A minibinder against (R)-specific enoyl-CoA hydratase

The starting design is an 81-residue helical minibinder that lays its second and third helices, and the loop between them, across an (R)-specific enoyl-CoA hydratase from Pseudomonadota. All structures and binding effects here are computed, not measured.

Target sequence: MTQPAILDQIAQTTLYWEDLTPGMTYSTSSRTITEADVAAFAALTGDFNKVHVDAEYAKGTIFGQRIAHGMLVAAFMAGLTSRSIPNQFFEGSLFSVLENRLKFPKPTFIGDTIRVDIEVTEQKPTSRPDRGIVSFLRKAVNQRGEVVAEMAATCLFKRRTQGEAQ

Starting binder: MTPNDRRIIRLAHEQFRKQRGEAAGLDLTEDEKAQVARMLGKGVEIVEKRPEYYDEHSVKTSFGFLYGAALDQIEAARAAQ

Structure prediction before any mutation:
């Protein structure tokens, strides 16, 4: 039956909670952090701390030059993730992001290029049979191979088939 | 299933093995291989629509991810028989 086969094909390309198992990984494309990006983020957010915007001041810091805002890097992680190929398959199943936990192990300098490496770390049922938890660990990695930000995301996803209610 | 479909599946499978470690079971029927090809073919369409959004590393790792997801769907369908 051609009509049911077409619907099955569409369903098979949409990814649901059941399809996102621990150990699955992928990476985003890269993005270079520019001076314009930092200036725009400062203007947007009001975060004009001198280490981000004053090149002469930054020379005297432990960083030796201006650094991007940690929150700018986190925002760019979200943008790179949203545009990723796998996201095109499961964004329609995403009910909500319940939690993001952020760490900034190393600075990001103007001119650095980052990508996001992503791992599924947890898949567990909830009390609601139509949804479940998928957790991701996202790491922003620069051109030197250094992790400059980590984002541990806890997300609520639709199930393809209702699980057992508990 | 086309020769290009088989090439794409092979490349995605190689990347999947790198991501998950060795030797995921791969005794897929021809219909199951076609199902994998449809998933990966959608991935190709995404890249071709906006090639400037993606680089080689992001494409390769993403296709490994999609291959693993297709296997999960196949295993679920087999269990439901």
């Amino acid at each position: 039956m051609t009509q049911p086969a077409i619907l099955d094909q569409i369903a098979q390309t949409t990814l649901y909670w059941e399809d996102l198992t621990p150990g699955m990984t992928y990476s985003t494309s890269s993005r270079t952090i520019t001076e314009a990006d930092v200036a725009a983020f400062a203007a947007l957010t009001g975060d004009f701390n001198k280490v981000h915007v004053d090149a002469e001041y930054a020379k005297g810091t432990i960083f030796g030059q201006r650094i991007a805002h940690g929150m700018l890097v986190a925002a760019f992680m979200a943008g790179l993730t949203s545009r990723s190929i796998p996201n095109q398959f499961f964004e329609g199943s995403l009910f909500s992001v319940l939690e993001n936990r952020l760490k900034f192990p190393k600075p990001t300098f103007i001119g650095d290029t980052i990508r996001v490496d992503i791992e599924v770390t947890e898949q567990k049922p909830t009390s609601r049979p139509d949804r479940g938890i998928v957790s991701f660990l996202r790491k922003a990695v620069n051109q030197r191979g250094e992790v400059v930000a980590e984002m541990a995301a806890t997300c609520l996803f639709k199930r393809r088939t209702q699980g057992e209610a508990q | 299933m086309t020769p290009n479909d088989r090439r794409i599946i092979r490349l995605a499978h190689e990347q999947f093995r790198k991501q998950r470690g060795e030797a995921a079971g791969l005794d897929l029927t021809e219909d199951e291989k076609a199902q994998v090809a449809r998933m990966l073919g959608k991935g190709v369409e995404i890249v071709e629509k906006r090639p400037e959004y993606y680089d080689e590393h992001s494409v390769k790792t993403s296709f490994g991810f999609l291959y693993g997801a297709a296997l999960d769907q196949i295993e679920a369908a087999r269990a439901a028989q």

The binder's second helix rests on target Ile85 and Phe89, and its loop reaches target Ser29 and Arg83. Its third helix follows the target strand from Met24 to Ser27. Each round edits the running best, initially this design.

Round one pairs Gln35Leu with Gln73Glu. Gln35, in the second helix, has no steady target contact; Gln73, in the third, lies against target Asp19. Basically, the pair pushes predicted binding upward, and becomes the running best. Leu35 finds no steady partner either, while Glu73 forms a salt bridge with target Arg160 but sits near the like charge of Asp19. This round cannot apportion the credit.

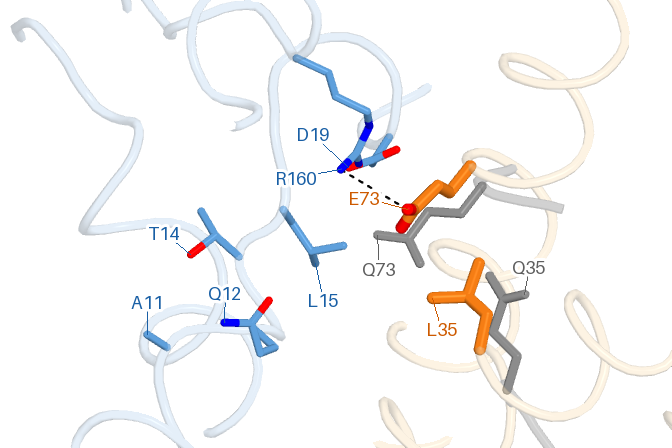
Gln73Glu and Gln35Leu near target Leu15, Asp19 and Arg160, with old side chains gray, new ones orange and target residues blue. Dashes in these pictures mark polar contacts in a single prediction; the text follows the consensus of the predictions, so the two can differ.

Round two tries Tyr53Trp in the loop, where the tyrosine packs against target Arg83 and hydrogen-bonds through its backbone to Ser29. Under this variant, interaction with the target is predicted to be disfavoured. Tryptophan keeps both contacts, though binder His57 leaves target Arg115. The larger ring may fit less comfortably, but the contacts give no clear reason.

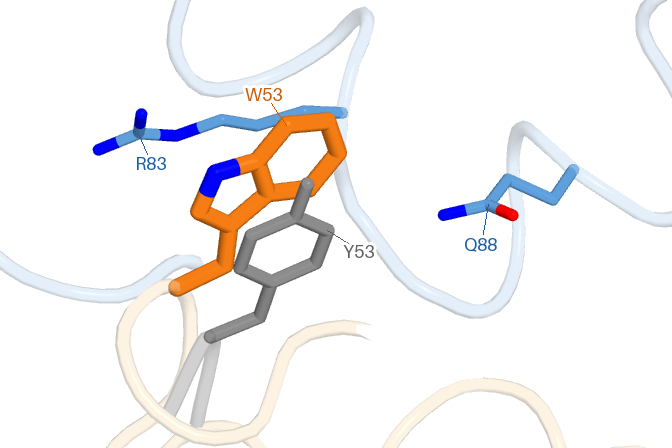
Tyr53Trp with target Arg83 and Gln88.

Next comes Tyr54Ile. This neighbouring tyrosine hydrogen-bonds to the backbone of target Arg83 and touches Ser84 and Ile85. On this prediction, the edit would make binding weaker. Isoleucine retains only Ile85, probably because it has neither the reach nor the hydroxyl.

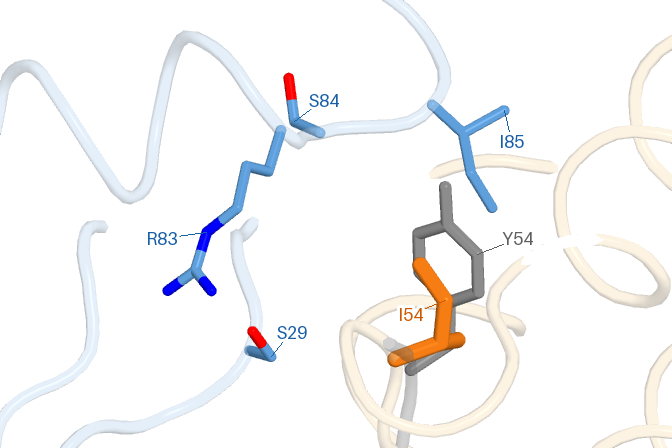
Tyr54Ile with target Arg83, Ser84 and Ile85.

Round four makes Glu30Asp, at a second-helix position without steady target contact. For this variant, the modelled interface binds about the same, and the edit is not kept. Aspartate also stays clear of the target, so shortening this acid seems to matter little.

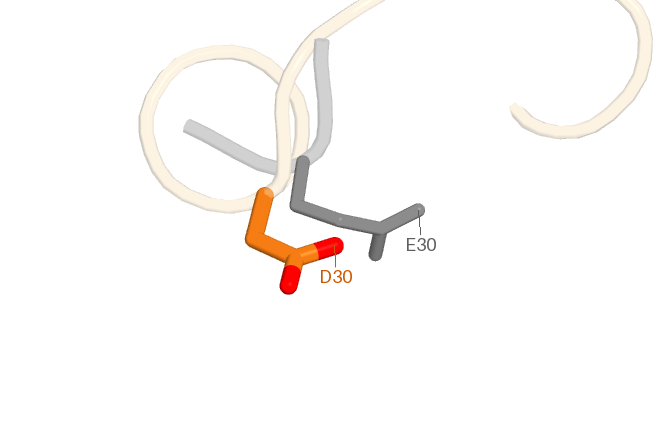
Glu30Asp, with no target residue near enough to draw.

Round five combines Glu45Leu and Tyr53Trp. Glu45, in the second helix, has no steady partner, while Tyr53 meets target Ser29 and Arg83. Basically, the pair pushes predicted binding far downward. The pose shifts, neither new residue holds the target, and binder Met39 and Lys42 leave target Phe89. Tryptophan alone costs less, suggesting that Leu45 adds to the damage, at least in this combination.

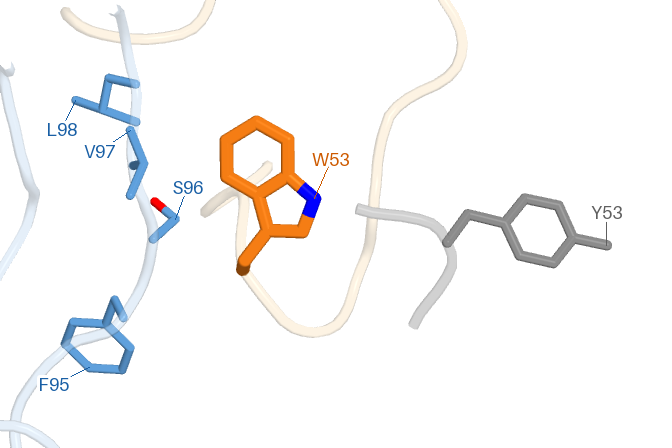
Tyr53Trp near target Phe95 to Leu98, with the old binder laid onto the variant's pose.

Round six brings Gly43Ala and Asp55Ser. Gly43, in the second helix, grazes target Ile85 and Phe89; Asp55, in the loop, rests on Ser29. Under this variant, the modelled interaction is disfavoured. Ala43 packs against Phe89 and Ser55 adds a backbone hydrogen bond to Ser29, but binder Ile46 loses target Ile85 and binder Met39 loses Leu15. The added methyl might prop the helix away, though either edit could be responsible.

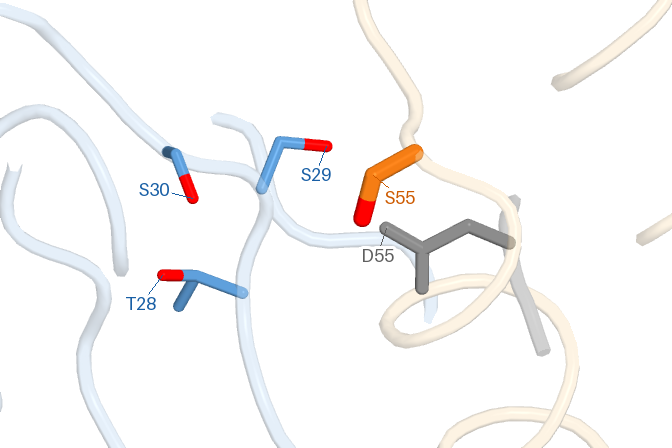
Asp55Ser with target Thr28, Ser29 and Ser30.

Lys42Gln and Glu73Asp follow. Lys42 lies across target Thr13 and Phe89, and Glu73 sits between Asp19 and Arg160. On this prediction, the pair would make binding much weaker. Gln42 keeps both partners, and Asp73 keeps the salt bridge and touches Ile10, still close to Asp19. Removing a positive charge while retaining that repulsion may hurt, but the effects cannot be separated.

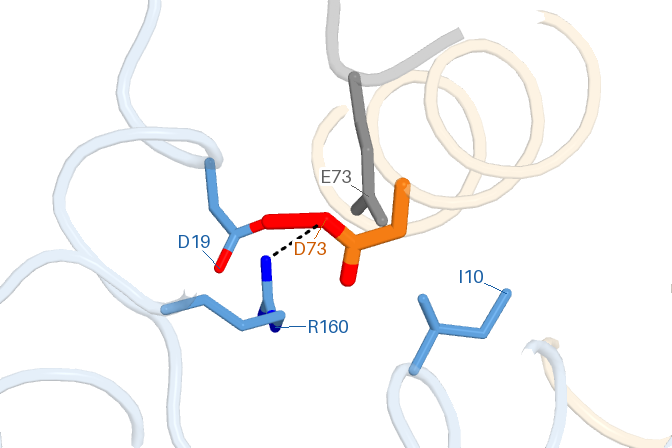
Glu73Asp with target Ile10, Asp19 and Arg160.

Round eight tries Lys42Leu with Leu66Phe. Both original residues touch target Phe89, from the second and third helices respectively, and Lys42 also touches Thr13. For this variant, the interface is predicted to bind far worse. No reliable pose emerges, so there are no contacts to interpret. Crowding around Phe89 and loss of the lysine's charge are both plausible causes.

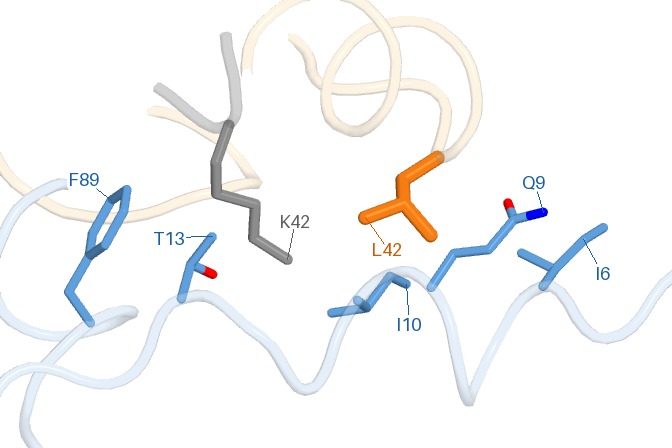
Lys42Leu near target Thr13 and Phe89, with the variant laid onto the earlier pose.

Round nine, Tyr54Phe, removes just the hydroxyl from the residue that meets target Arg83, Ser84 and Ile85. Basically, this pushes predicted binding downward. Like isoleucine, phenylalanine keeps only Ile85. Since the ring alone is not enough, the hydrogen bond to the Arg83 backbone is probably what sets tyrosine apart.

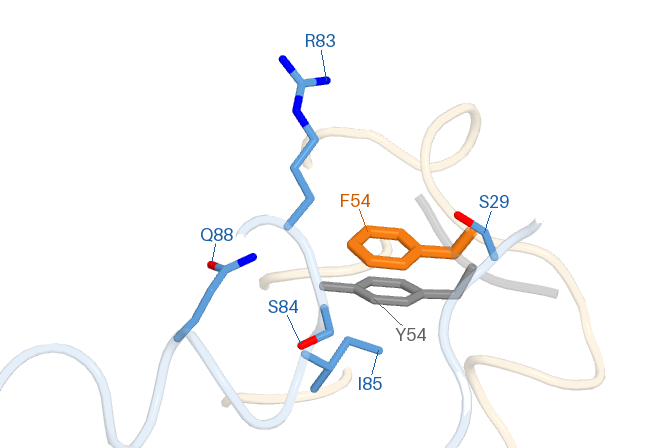
Tyr54Phe with target Arg83, Ser84, Ile85 and Gln88.

Round ten edits the third helix with Ser58Phe and Phe65Glu. Ser58 sits against target Thr28 and Ser29, and Phe65 among Leu20, Met24, Tyr26, Pro86 and Phe90. Under this variant, interaction is predicted to be strongly disfavoured. The binder finds no dependable placement. A charge in a hydrophobic pocket could explain that, as could a bulky ring where serine fitted.

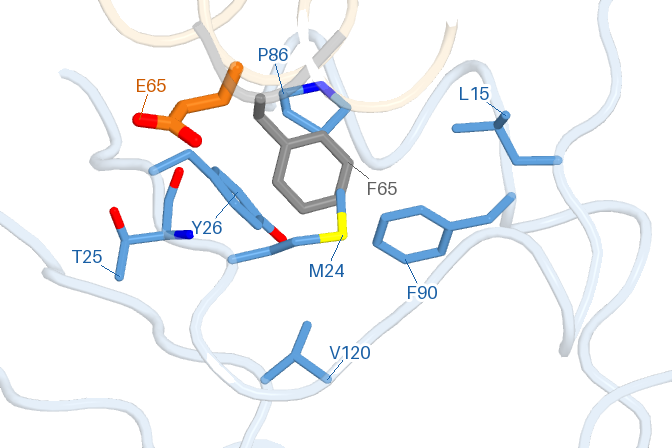
Phe65Glu near target Met24, Tyr26, Pro86 and Phe90, with the variant laid onto the earlier pose.

Round eleven makes Glu73Gln, at the residue that bridges to target Arg160 beside Asp19. On this prediction, the edit would make binding stronger, and it joins Leu35 in the new running best. The restored glutamine gives up the salt bridge and hydrogen-bonds to Asp19. Binder Lys42 and Asp55 gain hydrogen bonds to target Thr13 and the Ser30 backbone, respectively. Relieving the repulsion apparently outweighs the lost bridge, which points to Leu35 as the source of round one's gain.

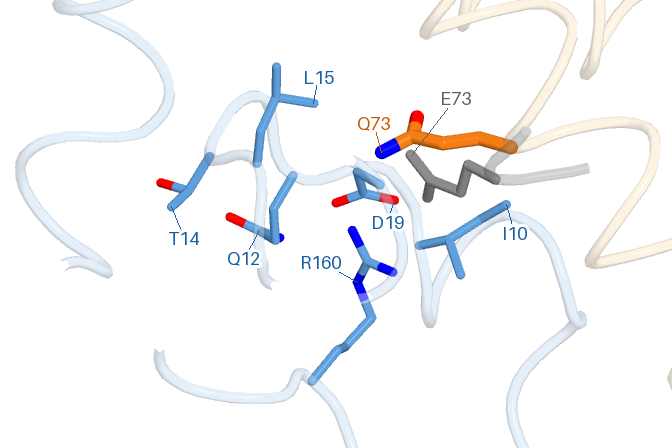
Glu73Gln with target Asp19 and Arg160.

Round twelve tries Glu32Ile, early in the second helix, where the glutamate only brushes target Leu7. For this variant, the modelled interface binds far worse. Isoleucine makes no steady contact, and the binder even gains hydrogen bonds elsewhere, so the contacts do not explain the drop.

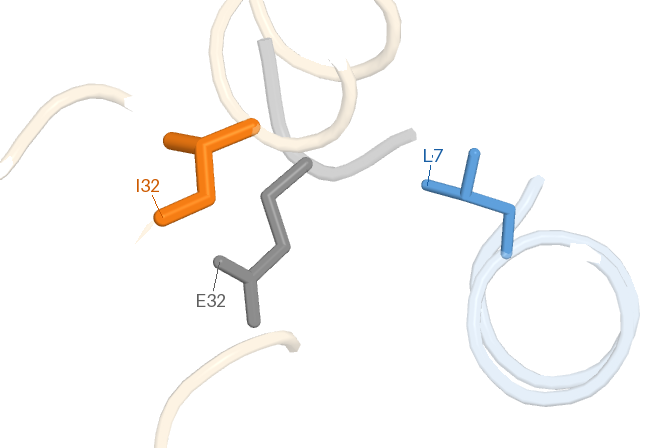
Glu32Ile with target Leu7.

Gly43Asp comes next, replacing the glycine that skims target Ile85 and Phe89. Basically, it pushes predicted binding sharply downward. Aspartate hardly engages either residue, while binder Met39 loses Phe89 and binder Lys42 loses its hydrogen bond to Thr13. As with the alanine-containing variant, neighbouring contacts suffer, suggesting little room here, and a charge suits this greasy surface poorly.

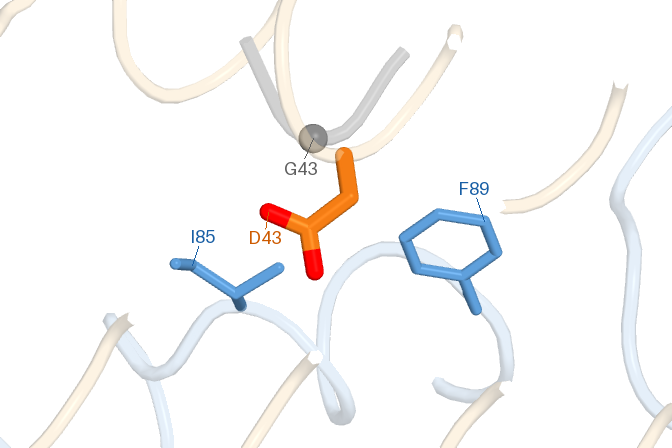
Gly43Asp with target Ile85 and Phe89.

Round fourteen makes Ala69Val in the third helix, where alanine touches target Leu15. Under this variant, the predicted interaction is essentially unaffected, and alanine stays. Valine also reaches Met24, but binder Arg38 loses its packing, and Lys42 its hydrogen bond, with target Thr13. The gain and losses may cancel.

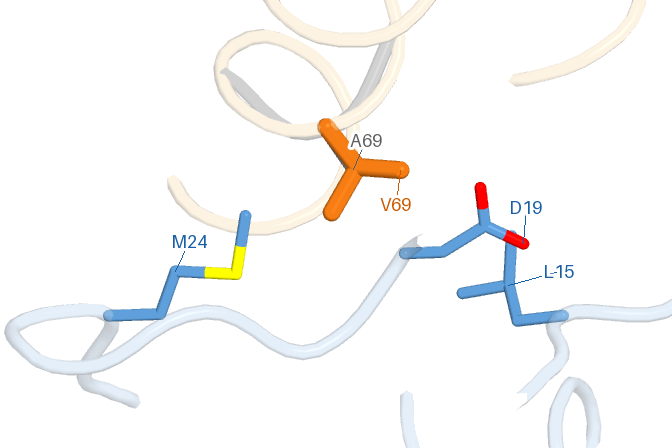
Ala69Val near target Leu15, Asp19 and Met24, with the old binder laid onto the variant's pose.

Round fifteen pairs Arg38Ala with Phe65Met. Arg38 hydrogen-bonds to the backbone of target Ala11 and touches Thr13; Phe65 now contacts Leu15, Met24, Tyr26 and Pro86. On this prediction, the pair would make binding weaker. Ala38 loses the hydrogen bond and scarcely reaches the target, while Met65 stays in the pocket, trading Leu15 for Thr25. Either the lost bond or the missing aromatic ring could account for it.

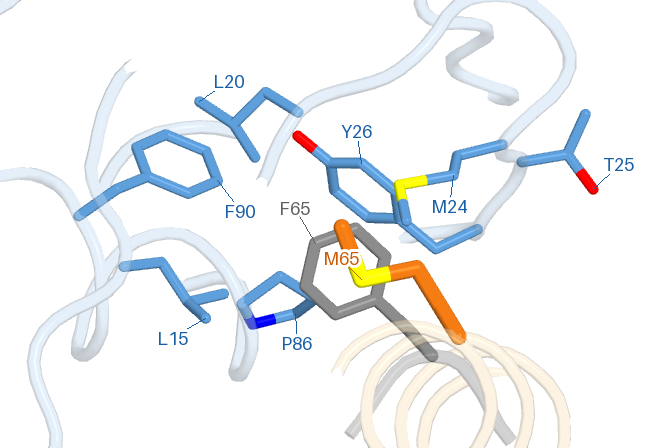
Phe65Met with target Leu15, Met24, Thr25, Tyr26 and Pro86.

Round sixteen tries Val47Gly in the second helix, where valine packs against target Ile85. For this variant, the interface is expected to bind far worse. Glycine makes only glancing contact, and the binder's hydrogen bonds to target Thr13 and Ser30 disappear. It likely leaves a hydrophobic gap and may loosen the helix too.

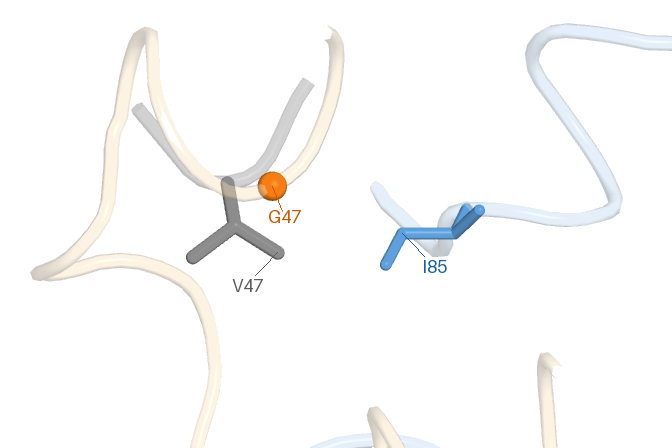
Val47Gly with target Ile85.

Round seventeen combines Thr61Met and Ala69Ile. Thr61 lies on target Tyr26 and Ser27 and hydrogen-bonds to the Ser27 backbone; Ala69 touches Leu15. Basically, the pair pushes predicted binding far downward. Met61 keeps the packing without the hydrogen bond, and Ile69 spreads onto Asp19 and Met24 as binder Gln73 stops packing against Asp19. Losing the threonine hydroxyl and crowding the helix may both contribute.

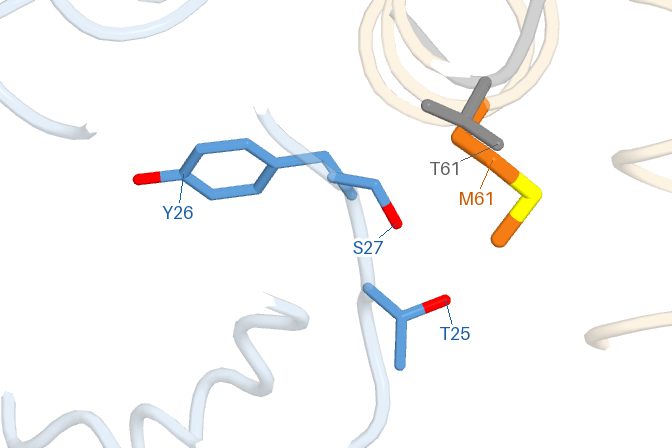
Thr61Met with target Thr25, Tyr26 and Ser27.

Round eighteen makes Asp55His, at the loop residue that rests on target Ser29 and hydrogen-bonds to the Ser30 backbone. Under this variant, the modelled interaction is strongly disfavoured. Histidine touches both serines and bonds through its backbone to Ser29, but the Ser30 hydrogen bond goes, as does binder Val47's contact with target Ile85. Serine here also lacks that bond, so aspartate may be best placed to anchor the loop.

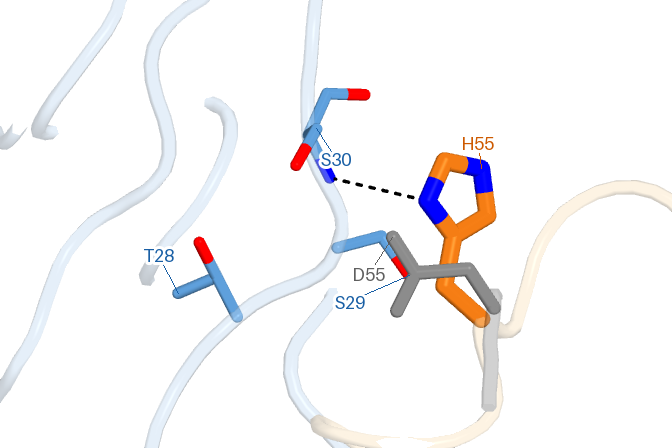
Asp55His with target Thr28, Ser29 and Ser30.

The best design overall comes from round eleven: MTPNDRRIIRLAHEQFRKQRGEAAGLDLTEDEKALVARMLGKGVEIVEKRPEYYDEHSVKTSFGFLYGAALDQIEAARAAQ

It has a confidently modelled interface and is predicted to bind far better than the start, yet differs only by Gln35Leu. Leu35 has no steady target contact, so the contacts do not directly explain this. Leucine might stabilise or reseat the second helix.

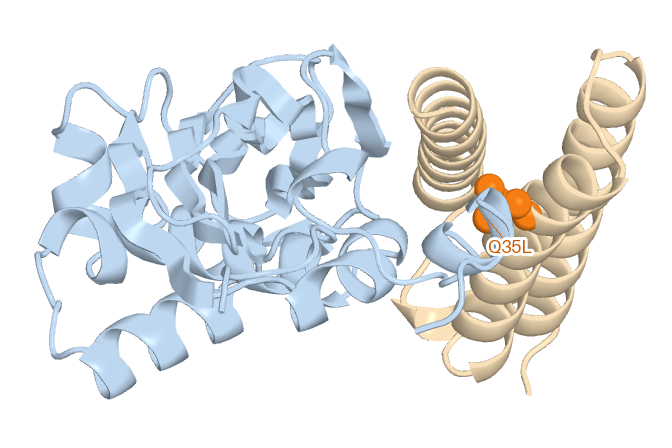
The final complex, with the target pale blue, the binder pale orange and the side chain that differs from the start as orange spheres.

For this target, the predictions favour hydrophobic cover over Ile85 and Phe89, supplied by binder Met39, Ile46, Val47 and Leu66, with glycine at 43 and leucine at 35. They favour tyrosine at 53 and 54, the latter bonding to the target's Arg83 backbone, and a neutral amide at 73 facing target Asp19. Binder Asp55 appears to anchor the loop at target Ser30. Paired edits suggest, less firmly, keeping binder Phe65 in the pocket around target Met24, Tyr26 and Pro86, Thr61 and Ser58 small and polar along target Ser27 to Ser29, and Arg38 and Lys42 long and basic near target Thr13. The predictions argue against acids facing target Asp19 or the hydrophobic patches, extra bulk in the loop, and assuming that a peripheral residue such as binder Glu32 is free to change.